The binder covers a surface of a kinase/pyrophosphorylase from Eubacteriales where strand residues and their adjoining loops lie alongside helices, offering a mixture of hydrophobic side chains, charged groups and exposed backbone. It is a 74-residue minibinder that meets this surface with its first two helices.

Target sequence: MDVNKSFAYAIENDDGKTFDNISSADVIILGPSRSGKTPLCYYLASLGLNAINIPLVPEVDQFDMIKDLDRSKMIGLIQDEEYLSKIRRERDKDLGITGVSKYSSLERVFFENEYAREMYSKLGILVISMYGKSIEEVSNSIVRYLQN

Starting binder: SDNKIAFLLDELASEAERIFASGGQPYSIETFEHNFKVLENGIAASGKDFSKEYRAMKKIYDEVKAIKRRVEAQ

Predicted structure:
């Protein structure tokens, strides 16, 4: 595999910028904001895999857009709600937002995780918890999962 | 494929160990229950005989469900 092409692929398809290249994907990573999708896709690209991520946004009905993609290539990411809220608060601070925003609130994080879990259940795909795992560990698990 | 079923069995065993160690954290139980269904569907789709592996994992699944019931009763 060509690692440079895989990096370009990951950058071009980051955060659902386009689905035009989806047929070339080796793996499709779904998850809420700050669940670890982007760094995971870049790490998988360093291993020579074409990775695309699909951000899950509860306000957008995404199932009809996603349901017909190759589910055998899909991995659903989930992250612990308290940990995700903490990470989002750190991001808010970097953006100059004081206190707890709606984005970083546990109520919002729980809502997004419930949406993600419902999506993964409808798709019937593997869920990998990011909590307590390095990107390298998760990437190695994904490689094992995708091998024939 | 066989690699995916073997991975799911290993992943479920690891997830169960985390549930047992934590005393039944609901986040971990929900993840385990989801992936157990993925395993069942994968075995059915494979057309291969995984009955020994399934029976072993089903016992673990039943232990997880018992923990879930105890946690919910509290």
């Amino acid at each position: 595999m060509d690692v440079n092409k895989s990096f370009a692929y990951a950058i071009e398809n980051d955060d659902g910028k386009t689905f035009d290249n989806i047929s070339s994907a080796d793996v499709i990573i779904l998850g809420p904001s700050r669940s670890g999708k982007t760094p995971l896709c870049y790490y998988l690209a360093s291993l020579g895999l074409n990775a695309i991520n699909i951000p899950l946004v509860p306000e957008v009905d995404q199932f009809d857009m996603i349901k017909d993609l190759d589910r055998s290539k899909m991995i659903g990411l989930i992250q612990d709600e308290e940990y995700l809220s903490k990470i989002r608060r750190e991001r808010d601070k970097d953006l100059g937002i004081t206190g707890v925003s709606k984005y970083s609130s546990l109520e919002r994080v729980f809502f997004e995780n419930e949406y993600a879990r419902e999506m993964y259940s409808k798709l019937g795909i593997l869920v990998i918890s990011m909590y307590g795992k390095s990107i390298e560990e998760v990437s190695n698990s994904i490689v094992r999962y995708l091998q024939n | 494929s066989d690699n995916k079923i073997a991975f799911l069995l290993d992943e479920l065993a690891s997830e169960a160990e985390r549930i047992f160690a934590s005393g039944g954290q609901p986040y971990s139980i929900e993840t385990f229950e989801h992936n157990f269904k993925v395993l069942e569907n994968g075995i059915a789709a494979s057309g291969k005989d995984f009955s020994k592996e399934y029976r072993a994992m089903k016992k673990i699944y039943d232990e997880v469900k018992a923990i879930k019931r105890r946690v919910e009763a509290q």

The structures and binding effects described here, however reasonable they look, are computed and have not been measured. Each design is compared with the reference, the best variant up to that point, beginning with the starting binder.

## Design 1: position 3

With p.Asn3His, predicted affinity is much higher, and this design becomes the reference. In the binder's first helix, Asn3 rests against target Asn148 and hydrogen-bonds to its backbone. Histidine instead bonds to the backbones of target Tyr145 and Gln147 and lies against Gln147 and Asn148, while binder His34 picks up target Ser121. The ring probably suits this helix end because it combines hydrogen bonding with a flat packing surface.

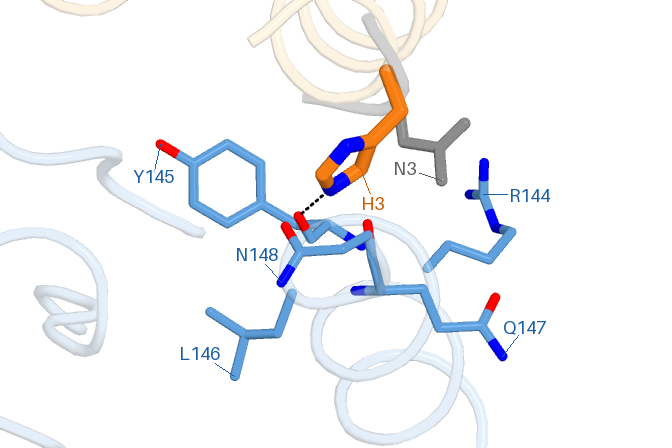
The p.Asn3His substitution beside target Tyr145, Gln147 and Asn148, with the old side chain gray, the new one orange and target residues blue. In every panel, a dashed line is a polar contact in that particular model; the text counts only contacts that most of the models share.

## Design 2: position 3

The substitution p.His3Gln brings a large predicted loss. Glutamine touches and hydrogen-bonds to target Asn148 but gives up the backbone bonds to Tyr145 and Gln147, and binder His34 leaves target Ser121. Polarity alone seems insufficient, and His3 stays.

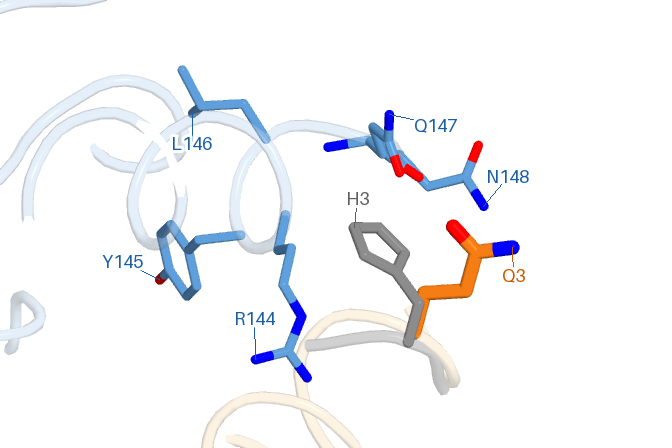
Close-up of p.His3Gln with target Tyr145, Gln147 and Asn148.

## Design 3: positions 8 and 38

Predicted affinity is much lower for p.Leu8Val/p.Val38Met, so neither is kept. In the first helix, leucine and valine at position 8 both only graze the target. In the second, Val38 brushes the target's Gly124 to Leu126 loop, whereas methionine presses against Ile125, Leu126 and Tyr145. That added contact does not explain the loss. Crowding or poorer packing within the binder is possible, and either substitution could be responsible.

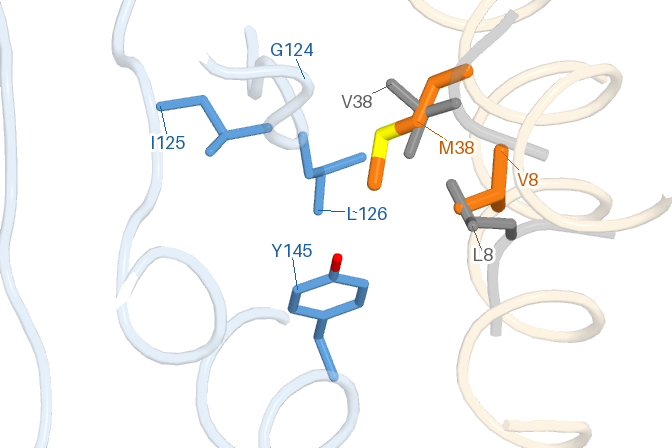
The p.Leu8Val/p.Val38Met pair near target Gly124, Ile125, Leu126 and Tyr145.

## Design 4: position 35

A large predicted loss follows p.Asn35Phe, and the reference stands. From the second helix, Asn35 hydrogen-bonds to the backbone of target Val127, a strand residue. A phenylalanine side chain cannot make that bond, which may be the cause, though the variant cannot be placed reliably on the target.

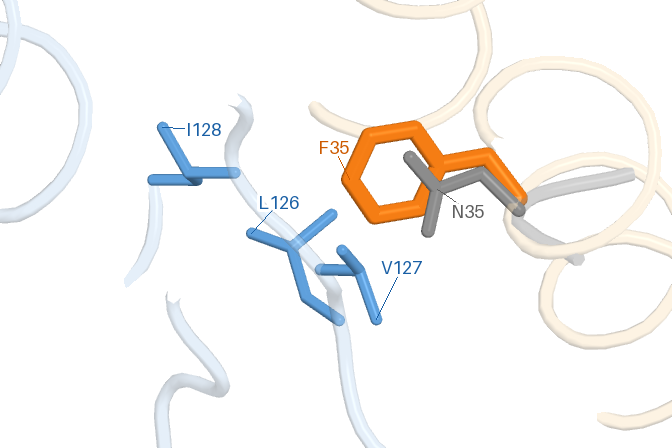
The p.Asn35Phe variant laid onto the earlier design's pose, beside target Leu126, Val127 and Ile128.

## Design 5: positions 28 and 30

Together, p.Ser28Leu/p.Glu30Gln give higher predicted affinity, and both second-helix substitutions are carried forward. Ser28 has no consistent partner, while leucine just reaches target Ser129. Glutamine replaces the Glu30 salt bridge to target Arg117 with simple packing.

Elsewhere, binder Arg18 gains a bond to the backbone of target Tyr131, and binder Thr31 settles against target Val127. Binder Tyr27 loses its hold on target Ile78 and its hydrogen bond to Ser129. The interface appears to shift, and the gain cannot be assigned to either substitution alone.

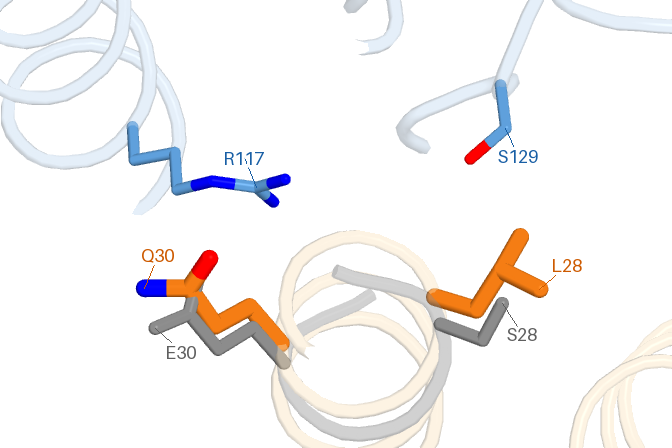
The p.Ser28Leu/p.Glu30Gln pair with target Arg117 and Ser129.

## Design 6: position 27

The p.Tyr27Leu design shows a predicted gain and becomes the reference. Tyr27, in the second helix, lies against target Asp80 and bonds through its own backbone to target Arg117. Leucine nestles among target Ile78, Gln79, Asp80 and Ser129. Binder Gln25 and Leu28 now meet target Tyr131, and binder Thr31 trades hydrogen bonds to target Arg117 and Ser129 for packing against Ser129, while binder His3 loses touch with target Arg144. The smaller side chain plausibly lets this end of the helix seat more snugly.

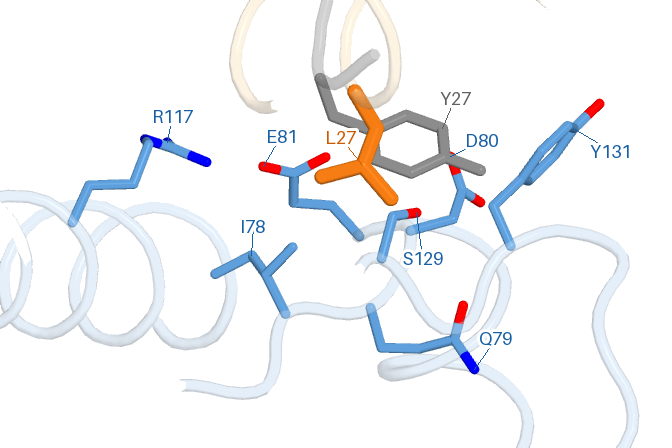
Close-up of p.Tyr27Leu among target Ile78, Gln79, Asp80, Arg117, Ser129 and Tyr131.

## Design 7: position 11

Predicted affinity is essentially unchanged by p.Glu11Asp, which is not adopted. The shorter acid loses the salt bridge from the first helix to target Lys133, but binder Asp10 forms one with target Arg144. One may offset the other, or the original bridge may contribute little.

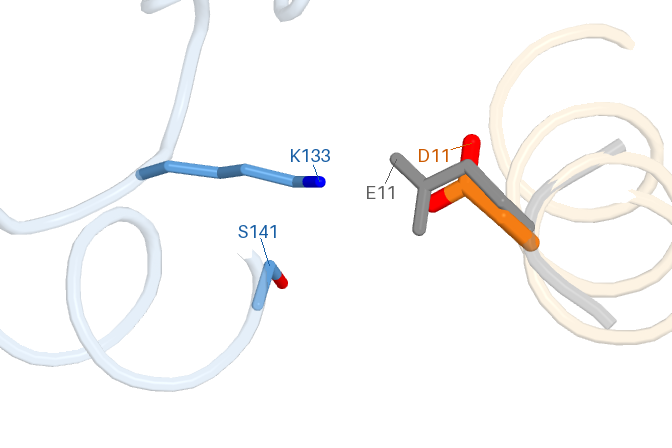
The p.Glu11Asp substitution near target Lys133 and Ser141.

## Design 8: position 35

With p.Asn35Trp, predicted affinity is far lower, so Asn35 remains. There is no trustworthy pose from which to read new contacts. Both aromatic replacements remove the small amide that bonds to the backbone of target Val127, suggesting that this site needs the bond, lacks room for a ring, or both.

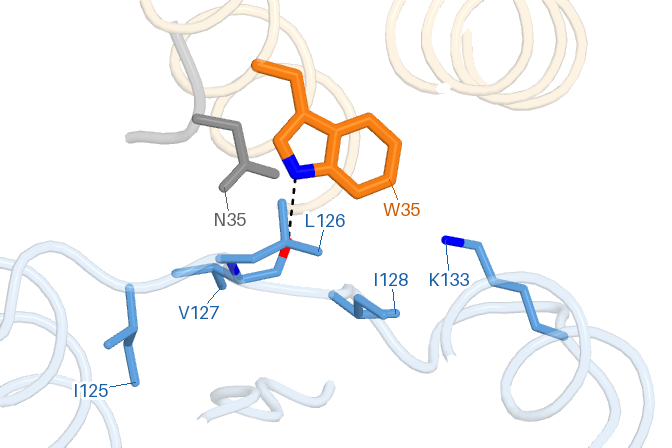
Close-up of p.Asn35Trp with target Ile125 through Ile128 and Lys133.

## Design 9: position 18

The substitution p.Arg18Gly makes no appreciable difference to predicted affinity, and the reference is retained. Arg18, in the first helix, bonds to the backbone of target Tyr131 but also lies against target Lys133, another positive charge. Glycine makes no lasting contact, so losing the bond may be balanced by relief of the repulsion.

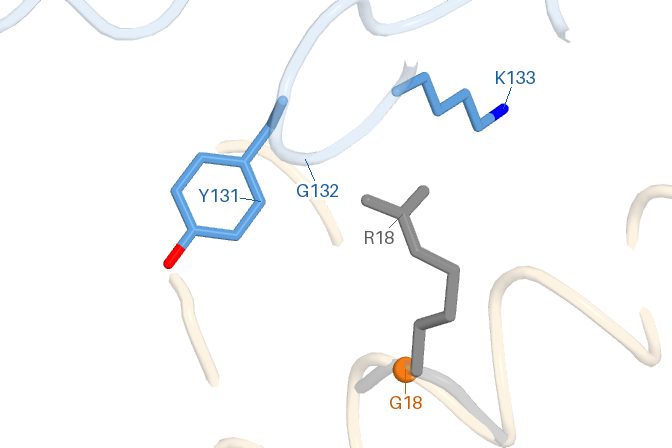
The p.Arg18Gly substitution beside target Tyr131, Gly132 and Lys133.

## Design 10: positions 4 and 31

For p.Lys4Arg/p.Thr31Val, predicted affinity stays level, and neither is carried forward. Like lysine, arginine at position 4 bonds to the backbone of target Ser72 and leans on Tyr145, and it adds hydrogen bonds to Tyr145 and packing against Ser72. Valine at position 31 keeps threonine's contact with target Val127, but both it and binder Leu27 lose target Ser129. The two substitutions could each be neutral or could cancel.

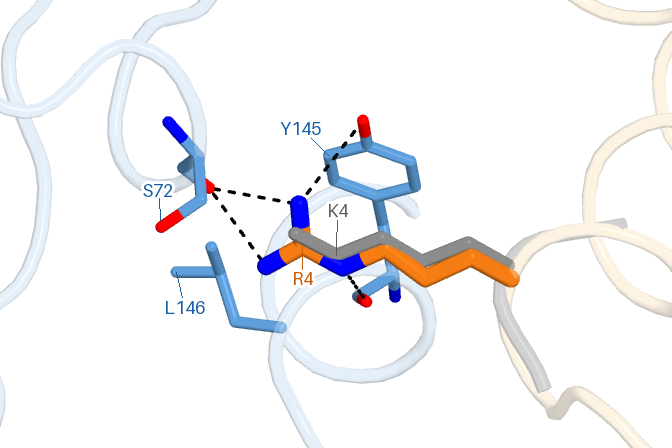
Close-up of p.Lys4Arg with target Ser72, Tyr145 and Leu146.

## Design 11: position 28

Trimming the side chain with p.Leu28Ala leaves predicted affinity about the same, and the reference keeps Leu28. Alanine gives up leucine's contact with target Tyr131 and finds no replacement. That packing therefore seems dispensable, even though Leu28 arrives as part of a favorable pair.

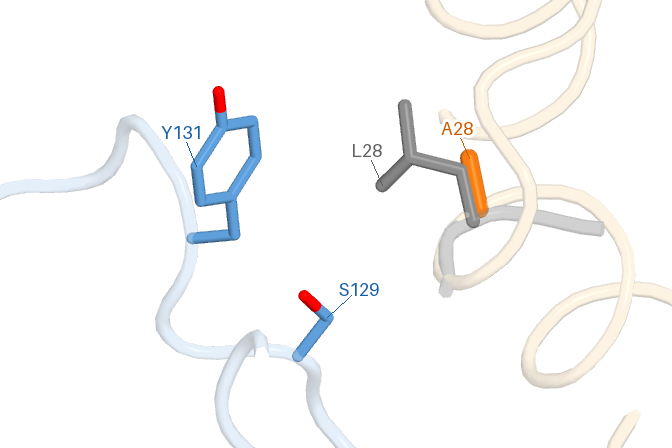
The p.Leu28Ala substitution near target Ser129 and Tyr131.

## Design 12: position 18

Neither a predicted gain nor a loss comes from p.Arg18Asn, so the reference holds. Asparagine drops arginine's contacts with target Tyr131 and Lys133, and binder Leu27 slips away from target Ser129. Taken with the glycine result, this suggests that Arg18 offers little net benefit.

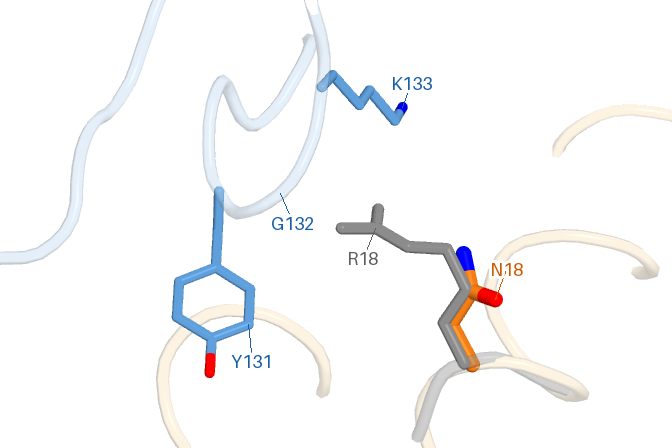
Close-up of p.Arg18Asn beside target Tyr131, Gly132 and Lys133.

## Design 13: position 3

Predicted affinity is lower with p.His3Leu, and histidine is kept. In the reference, His3 both touches and hydrogen-bonds to target Gln147. Leucine rests on target Asn148 instead, as binder Lys4 now does too. Asparagine, glutamine and leucine all contact Asn148 without engaging Gln147, so reaching Gln147 may be what sets histidine apart.

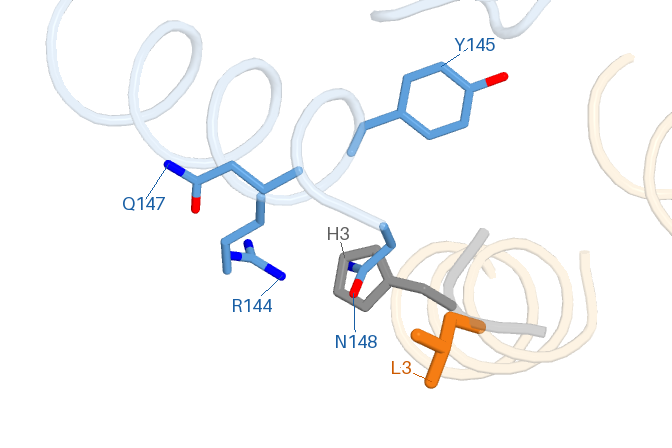
The p.His3Leu substitution with target Arg144, Tyr145, Gln147 and Asn148.

## Design 14: position 15

The p.Glu15Asp design roughly matches the reference in predicted affinity and does not replace it. Either acid forms a salt bridge from the first helix to target Lys133, so side-chain length appears unimportant here.

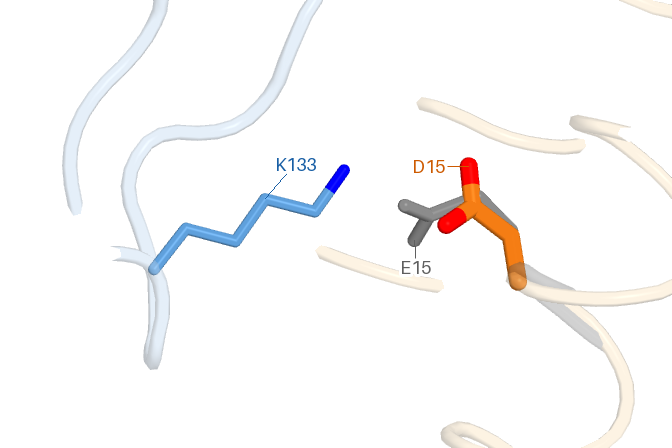
Close-up of p.Glu15Asp with target Lys133.

## Design 15: position 7

The substitution p.Phe7Leu causes a large predicted loss and is set aside. From the first helix, Phe7 spans target Leu126 in a loop and Ser141, Arg144 and Tyr145 in a helix. Leucine retains only Arg144 and Tyr145. The broad aromatic ring probably fills the space between loop and helix in a way that the smaller side chain cannot.

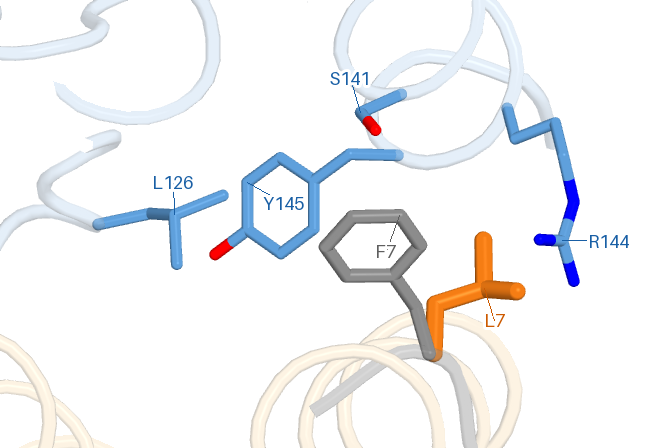
The p.Phe7Leu substitution among target Leu126, Ser141, Arg144 and Tyr145.

## Design 16: position 4

With p.Lys4Ser, predicted affinity is lower, and Lys4 stays. Lysine stretches from the first helix along target Tyr145 to bond with the backbone of target Ser72, whereas serine only skims Tyr145 and Asn148. Since arginine preserves both interactions in a pair with no predicted cost, reach is a likely requirement, perhaps along with positive charge.

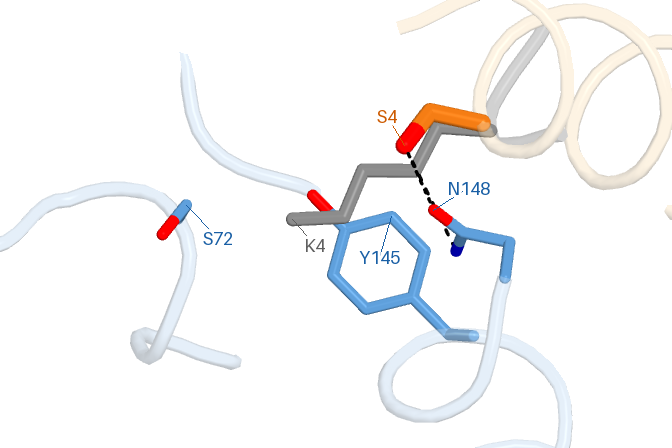
Close-up of p.Lys4Ser with target Ser72, Tyr145 and Asn148.

## The best design and what the target favors

Design 6 is the best of the series, carrying p.Asn3His/p.Tyr27Leu/p.Ser28Leu/p.Glu30Gln. Its predicted affinity is much higher than that of the starting binder, and its interface is modelled with confidence.

Final binder: SDHKIAFLLDELASEAERIFASGGQPLLIQTFEHNFKVLENGIAASGKDFSKEYRAMKKIYDEVKAIKRRVEAQ

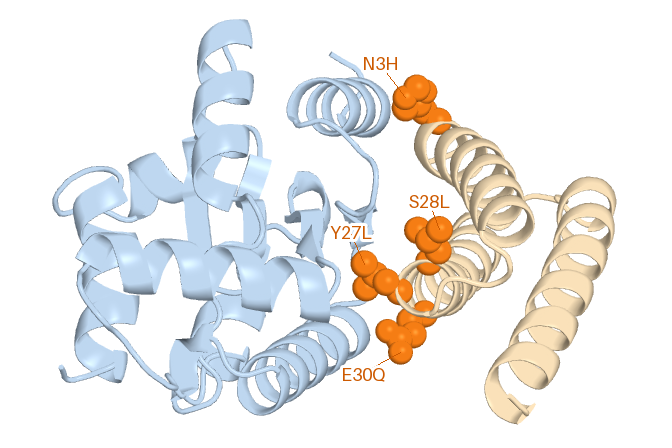
The whole final complex, with the target pale blue, the binder pale orange and the side chains that differ from the start as orange spheres.

On the binder's first helix, the predictions favor histidine at position 3 to engage target Gln147, a long basic side chain at 4 to reach the backbone of target Ser72, and phenylalanine at 7 to span target Leu126 and the helix bearing Tyr145. On the second, they favor leucine over tyrosine at 27, against target Ile78 to Asp80 and Ser129, and asparagine at 35 for the backbone of target Val127. Leu28 and Gln30 are supported only as a pair, and alanine serves about as well at 28. Binder His34 also sits in the interface, against target Tyr120 and Val127, but is never varied.

Binder positions 11, 15 and 18, around target Lys133, tolerate the substitutions tried, although 11 and 15 are tested only with acids. The predictions argue against aromatic bulk at 35, smaller side chains at 4 or 7, asparagine, glutamine or leucine at 3, and the combination of Val8 with Met38.